Fitting a nanobody to a TetR family regulator

How does a binder grip a surface where hydrophobic side chains lie among acidic and basic ones? This mostly helical site, on a TetR family transcriptional regulator from Pseudomonadota, poses that problem: covering its oily patches also takes water away from polar groups. All structures and binding effects here are computed, not measured, and may be mistaken.

Target: MELIRYLSDCFFTEQQLLAVSGIDAEELAALQRRSMMPRASYRLRLDVSCDSFFGQHEEHKEMAYYARGYASWIGLLQSLHGDAAAFRVFAERYRARLTQLKAAGLCTDNPKLGAGLDEHLREEWRHFLEGTYGICTKTGLPEEIASKELATLIIRDIIGKPVEQALSTRDRICLTLAVDLLDTASGQFAPHEKERSSRHLLIDEVRKNYQL

Starting nanobody: QVQLQESGGGLVQAGGSLRLSCAASGGDLNLMIAAWFRQAPGKAREFAAGILAIVNYTDYEDSVKGRFTISRDNAKNTMYLQMNSLKPEDTAVYYCAATDNLLMLNFPRASFYDYWGKGTQVTVSS

Computed backbone of the complex, before any changes:
Amino acid sequence: MELIRYLSDCFFTEQQLLAVSGIDAEELAALQRRSMMPRASYRLRLDVSCDSFFGQHEEHKEMAYYARGYASWIGLLQSLHGDAAAFRVFAERYRARLTQLKAAGLCTDNPKLGAGLDEHLREEWRHFLEGTYGICTKTGLPEEIASKELATLIIRDIIGKPVEQALSTRDRICLTLAVDLLDTASGQFAPHEKERSSRHLLIDEVRKNYQL
Amino acid sequence: QVQLQESGGGLVQAGGSLRLSCAASGGDLNLMIAAWFRQAPGKAREFAAGILAIVNYTDYEDSVKGRFTISRDNAKNTMYLQMNSLKPEDTAVYYCAATDNLLMLNFPRASFYDYWGKGTQVTVSS
Repeated sequence: MELIRYLSDCFFTEQQLLAVSGIDAEELAALQRRSMMPRASYRLRLDVSCDSFFGQHEEHKEMAYYARGYASWIGLLQSLHGDAAAFRVFAERYRARLTQLKAAGLCTDNPKLGAGLDEHLREEWRHFLEGTYGICTKTGLPEEIASKELATLIIRDIIGKPVEQALSTRDRICLTLAVDLLDTASGQFAPHEKERSSRHLLIDEVRKNYQL
Repeated sequence: QVQLQESGGGLVQAGGSLRLSCAASGGDLNLMIAAWFRQAPGKAREFAAGILAIVNYTDYEDSVKGRFTISRDNAKNTMYLQMNSLKPEDTAVYYCAATDNLLMLNFPRASFYDYWGKGTQVTVSS
């Protein structure tokens, strides 16, 4: 039951999310229908057979799991007016994190985060609403999404150079910083996801291959 | 806009070999996740092989492991699928797919790929 253990350790069930957020299931569903709130990152369908002194018992249960950061997102939504405000706040927090990271020396010339940023934010919003970033980021929140995107682009651009070229000292320092940022911003991934995950491929393997 | 064009399909006898090519324009396949999918008549589109070249990672569907090899030519911005020991059940339209979204690495899932070729037919006769 490694999957259930992981989800219990790292996520809220829907019931836990509702309790922590102070809303009910109908309110959550309404926020999701209005394209303001992510869907669940995981849905489990459980069939349990129990054999005990009291005989046999069967139960079936469906469970939805949400990133724990979504509790703070729901809290924010309670103070907003209008459906468009949710995307505007998402975009503002995303941009603010990019500015913060640039001030810390982490930046890229990739047009996705320059001239193309407005279009890219709409795509990021779509993935956010699907619940996807609850799986692959630490919190599911705009700051970790932005951190992960920037780190991934920096890593890709450095290690995408021809294999025959040795890394400069500057590139090695930047790569270390980008991999560390990616590690901080990334989720742990479920056991069955790990081998194919960005954590394995862009953190663990990069650290190993470049002796970071 | 990334565009993908497959070539190299055709008719081959069982036990034979084919090499498929996927040429890309408007994007660098070396910096992307790239994959081959296939769709047999009346069936869903299924993953065959995928590559993330910057970390030398390849992935294969179990029924093609050891027979198919995915590779790429960085200078030509082209991905290849070398298909050996072909079987009649390998008969399908083969599609090239790619995405630059490295955040959601899920090689077998078609819905994560943003760019698709039009497909090339591979027919394996018994």

Numbering runs sequentially along each chain, without an antibody scheme. Each variant makes swaps in the nanobody's binding loops (CDRs) and is compared with the parent, the best design so far.

Variant 1. What does F107→I do in CDR3? Prediction: A gain in silico. Both side chains only graze target L201, while binder M104 picks up packing against target Y133. The benefit may be indirect, since the contact at position 107 does not explain it. I107 is carried forward.

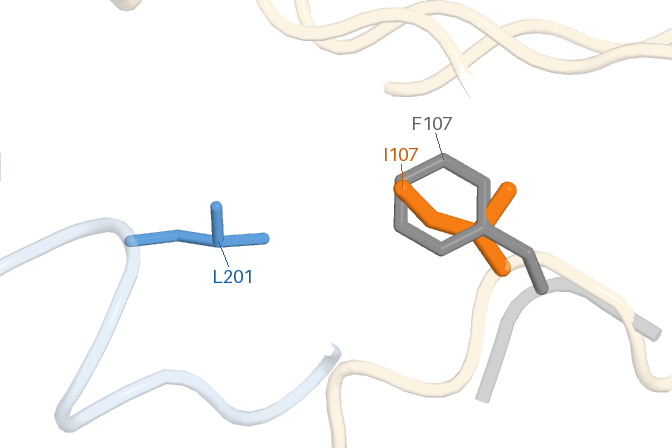
F107→I beside target L201, with the old side chain gray, the new one orange and target residues blue. Each close-up shows one of several predicted models, with close polar atoms joined by dashes; the text goes by what most predictions agree on, which may be fewer bonds.

Variant 2. How does I54→K in CDR2 fare with P108→W in CDR3? Prediction: It underperforms the parent by a wide margin in silico. Originally, I54 rests against target R156 and I159, and P108 against target R196. The variant cannot be placed reliably, so its contacts are unknown. A lysine near an arginine, or a bulky ring replacing proline, could be responsible. Neither swap is kept.

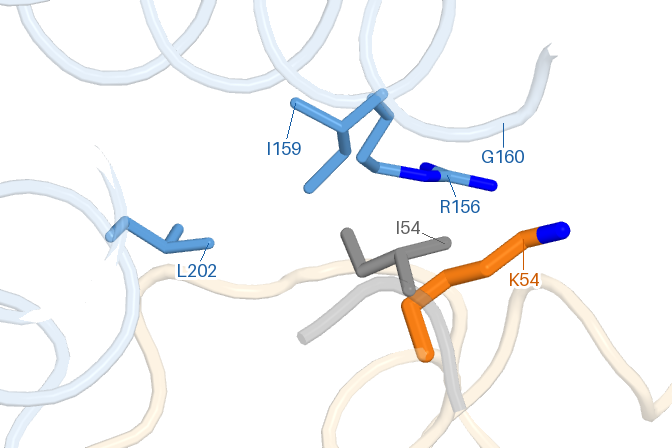
I54→K with target R156, I159, G160 and L202.

Variant 3. What follows from L31→Q in CDR1 and D59→G in CDR2? Prediction: A large computed loss, so the parent stands. Q31 hydrogen-bonds to the backbone of target G160 but gives up leucine's packing against that residue and target R156. Glycine removes D59's salt bridge to target R196, and binder D100 loses its own to target K112. One plausible reading is that the new hydrogen bonding cannot repay the lost packing and charge pairs.

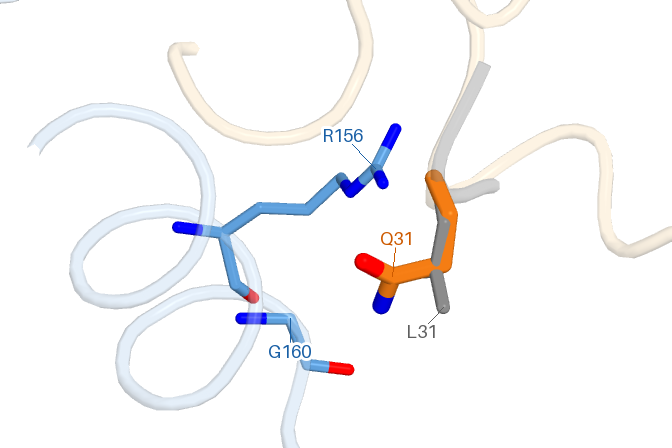
L31→Q with target R156 and G160.

Variant 4. What happens with N30→Y in CDR1 and V55→W in CDR2? Prediction: The pair underperforms heavily in silico and is dropped. In the parent, N30 hydrogen-bonds to the backbone of target G160, and V55 brushes target I159, L201, L202 and V206. No dependable bound structure emerges for the variant, so crowding by the larger rings remains a guess.

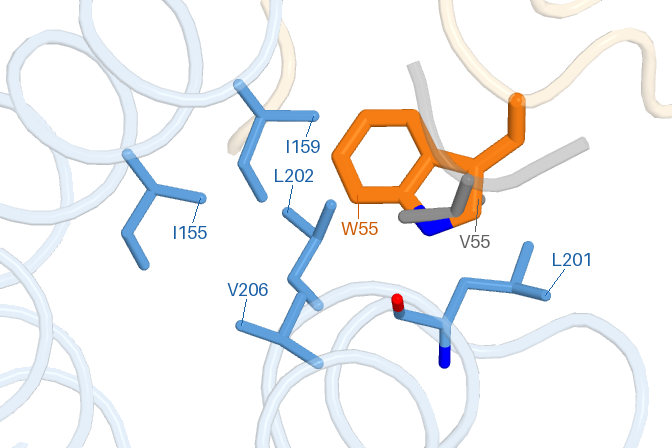
V55→W with target I155, I159, L201, L202 and V206.

Variant 5. How does CDR3 respond to L103→Q and L105→I? Prediction: This variant outperforms the parent in silico. Q103 retains leucine's packing against target Y133, K148 and E149, and adds hydrogen bonds to target E124 and Y133 and the backbones of I145 and E149. I105 keeps target S198 and L201 and also reaches L202. The amide appears to satisfy polar groups that leucine cannot, though either swap could supply the benefit. Both enter the parent.

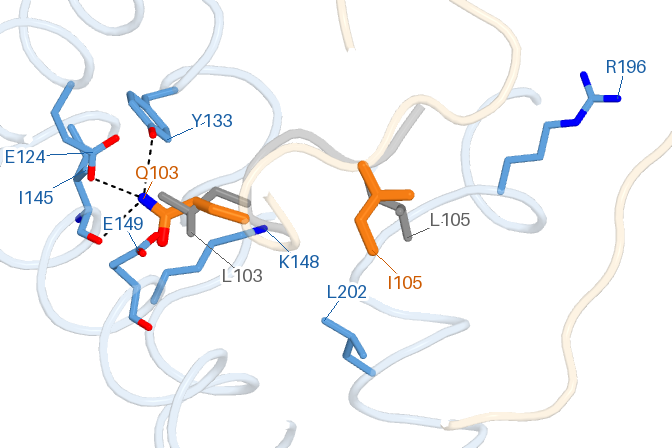
L103→Q and L105→I with target residues including E124, Y133, E149 and L202.

Variant 6. What is the effect of N101→E in CDR3? Prediction: Essentially no change in silico. N101 has no stable partner in this parent, and glutamate only skims target K112, apparently too loosely for a useful charge pair. Binder Q103 also loses its bond to the backbone of target I145. N101 stays.

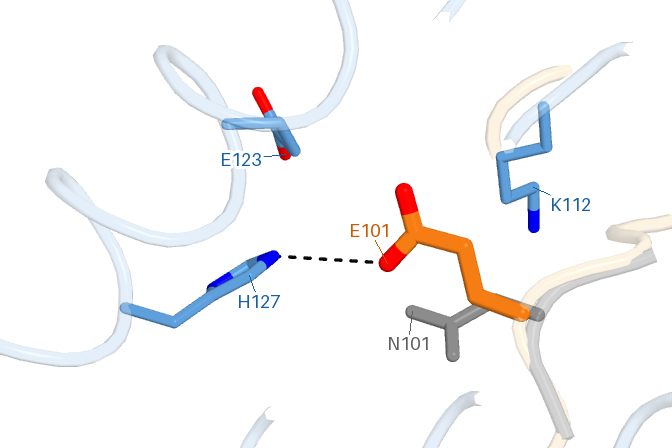
N101→E with target K112, E123 and H127.

Variant 7. What comes of A34→V in CDR1? Prediction: The computed result is about level with the parent. Neither residue engages the target steadily, which may explain the indifference, although binder N30 loses its hydrogen bond to target G160. The swap is not adopted.

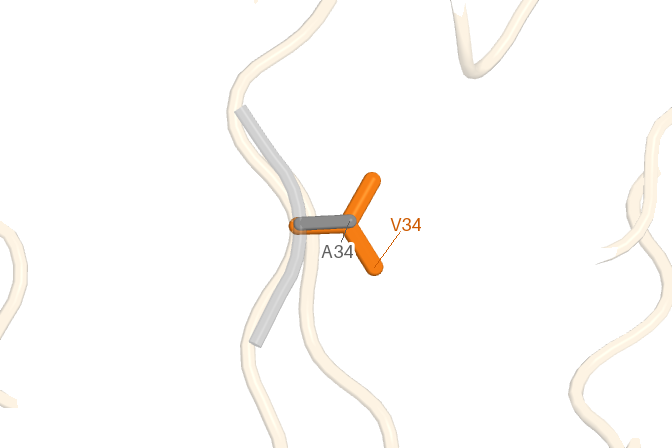
A34→V, with no target residue near enough to draw.

Variant 8. Where do N30→Q in CDR1 and Q103→S in CDR3 lead? Prediction: To a near tie in silico, leaving the parent in place. Q30 merely brushes target G160, where asparagine makes a hydrogen bond. Serine gives up glutamine's packing and side-chain bonds but finds hydrogen bonds to target E149 and T152. Binder L102 and M104 add packing against target L202 and C136, respectively, so the changes may offset each other.

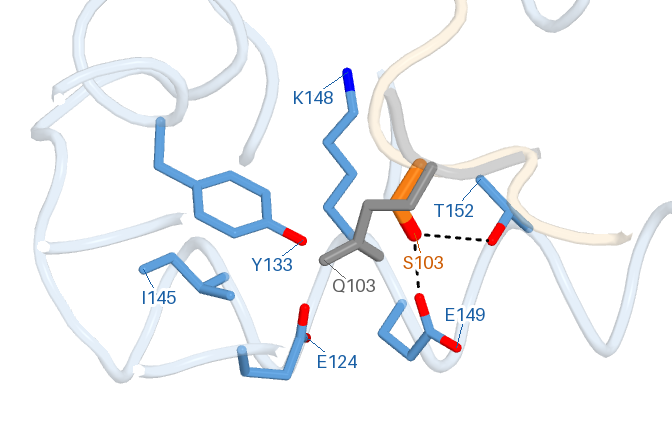
Q103→S with target residues including Y133, K148, E149 and T152.

Variant 9. What if CDR3 takes Q103→F and I105→F? Prediction: A loss in modelled binding. F103 still lies against target Y133, K148 and E149 but makes none of Q103's hydrogen bonds. F105 keeps target S198 and L201 while trading L202 for S197. Polar groups left unpaired beside the ring at 103 may be the cost, though the two effects cannot be separated. The parent is retained.

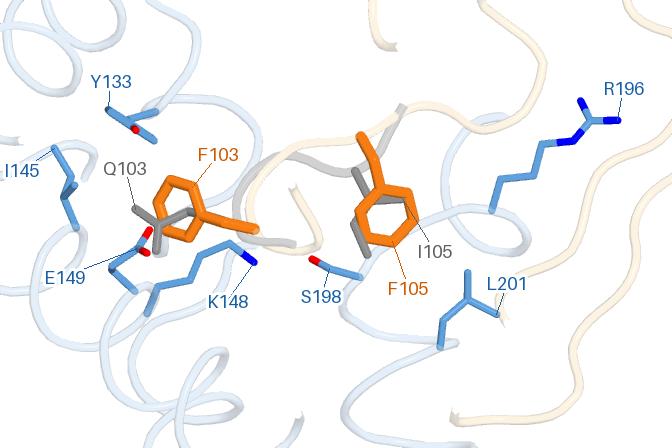
Q103→F and I105→F with target residues including Y133, E149, S198 and L201.

Variant 10. How do M104→R and I105→L play out in CDR3? Prediction: Together they bring a predicted gain. R104 preserves methionine's packing against target H127, T132 and Y133, adding a salt bridge to target E124 and hydrogen bonds to H127 and Y133. Position 105, leucine again, lets go of target L202, which binder L102 now contacts, and binder D100 gains a backbone hydrogen bond to target R156. Arginine's long stem and charged tip seem suited here, although its contribution is not isolated. Both swaps are kept.

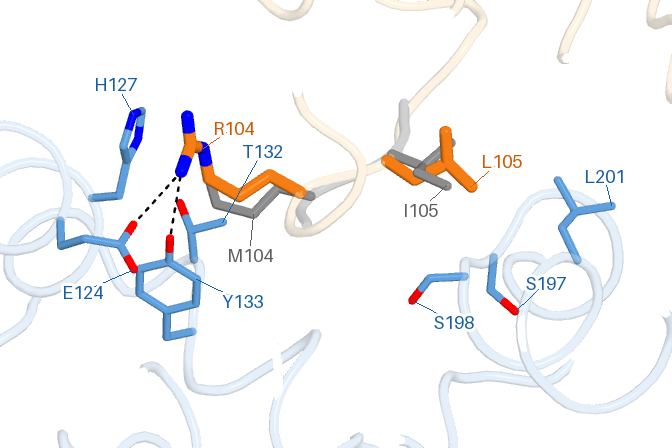
M104→R and I105→L with target residues including E124, H127, Y133 and L201.

Variant 11. What does Q103→P mean for CDR3? Prediction: Little computed difference. Proline keeps the backbone hydrogen bond to target K148 and packing against K148 and E149, but loses glutamine's side-chain bonds. The contacts do not explain this tolerance; perhaps a stiffer loop compensates. Q103 remains.

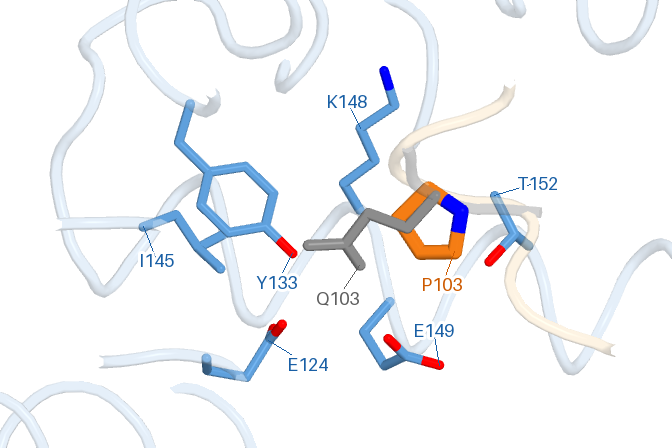
Q103→P with target residues including Y133, K148 and E149.

Variant 12. How does D59→E in CDR2 combine with Q103→Y in CDR3? Prediction: The predicted loss is large, and both are discarded. E59 holds the salt bridge to target R196, but neither it nor binder P108 now packs there. Y103 hydrogen-bonds to target E124 and reaches H120 and T152, while losing Q103's other hydrogen bonds. Binder R104 comes away from target T132, suggesting that the larger side chains disturb their neighbours' fit.

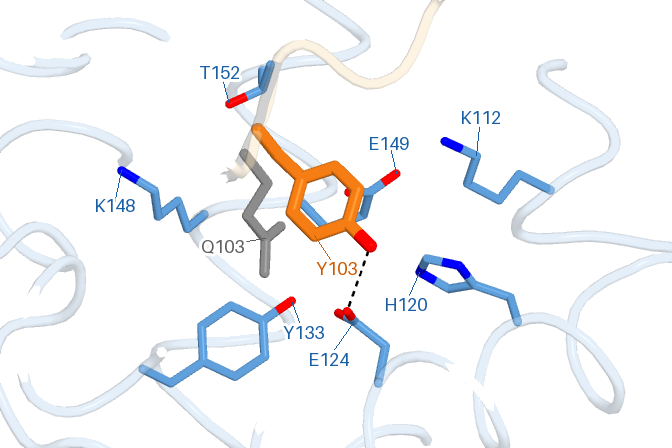
Q103→Y with target residues including H120, E124, Y133 and T152.

Variant 13. What results from L102→W and R104→Q in CDR3? Prediction: The variant underperforms in silico. Tryptophan meets the same target residues as leucine: T152, R156 and L202. Q104 keeps arginine's packing and its bond to target H127, but loses the E124 salt bridge and Y133 hydrogen bond. Binder I54 also parts from target R156. New contacts between binder V55 and target E205, V206 and N209 apparently fail to compensate, and the parent stays.

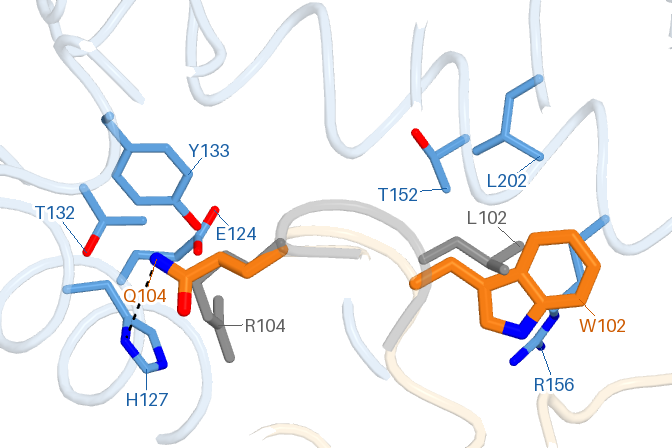
R104→Q and L102→W with target residues including E124, H127, R156 and L202.

Variant 14. What about L31→R in CDR1 with D59→Q in CDR2? Prediction: A computed loss, so neither advances. L31 packs against target R156 and G160; arginine gains a salt bridge to target D157 but brings positive charge close to R156. Neutral Q59 forfeits the salt bridge to target R196 and hardly reaches it, and binder P108 loses its packing there. Repulsion and the missing charge pair may both contribute.

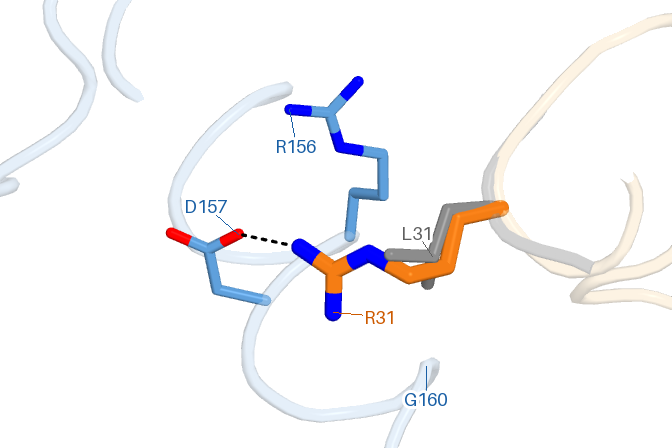
L31→R with target R156, D157 and G160.

Variant 15. How does CDR3 fare with Q103→L and R104→L? Prediction: It falls far below the parent in silico. The leucines pack against the same target residues as their predecessors, but the hydrogen bonds from both positions and the salt bridge to target E124 vanish. Binder L102 also loses target L202. Packing alone seems a poor substitute in this polar patch, and the swaps are set aside.

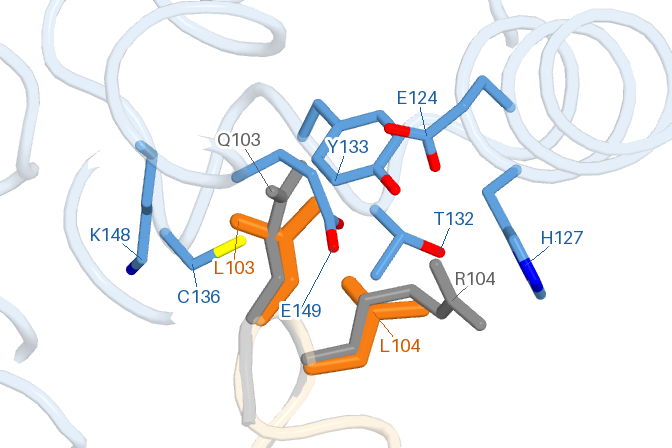
Q103→L and R104→L with target residues including E124, H127, Y133 and E149.

The best design overall is variant 10, which carries F107→I, L103→Q and M104→R, with position 105 back at leucine. It far outperforms the starting nanobody in silico, and its interface is modelled with confidence.

Final nanobody: QVQLQESGGGLVQAGGSLRLSCAASGGDLNLMIAAWFRQAPGKAREFAAGILAIVNYTDYEDSVKGRFTISRDNAKNTMYLQMNSLKPEDTAVYYCAATDNLQRLNIPRASFYDYWGKGTQVTVSS

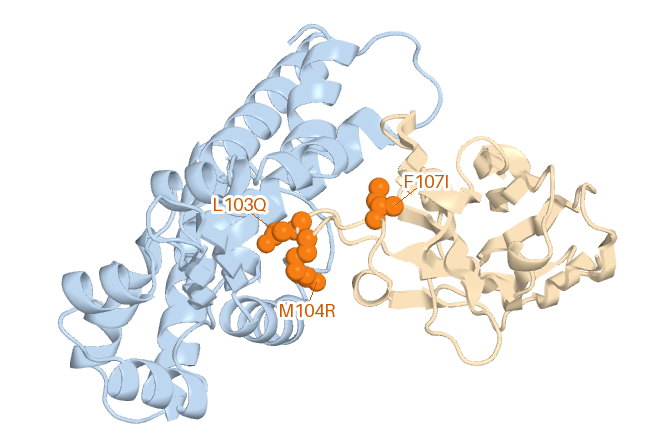
The whole final complex, with the target pale blue, the binder pale orange and side chains that differ from the start as orange spheres.

What does this target want from a binder? The predictions favor an interface centred on binder positions 102 to 105, with polar side chains between aliphatic ones. Leucines at 102 and 105 cover target T152, R156, S198, L201 and L202. Arginine at 104 combines packing with a charge pair to target E124. Glutamine at 103 supplies hydrogen bonds, although proline does about as well, as does serine alongside N30→Q.

Around this core, the predictions favor isoleucine over phenylalanine at binder position 107, hydrophobic residues at 31 and 54 against target R156, and aspartate at 59 facing target R196. They disfavor aromatic rings at 103, leucines at both 103 and 104, positive charge near target R156, and added bulk at 55, 102, 105 or 108. Each of these warnings comes from paired swaps, so the blame on any single residue remains an inference.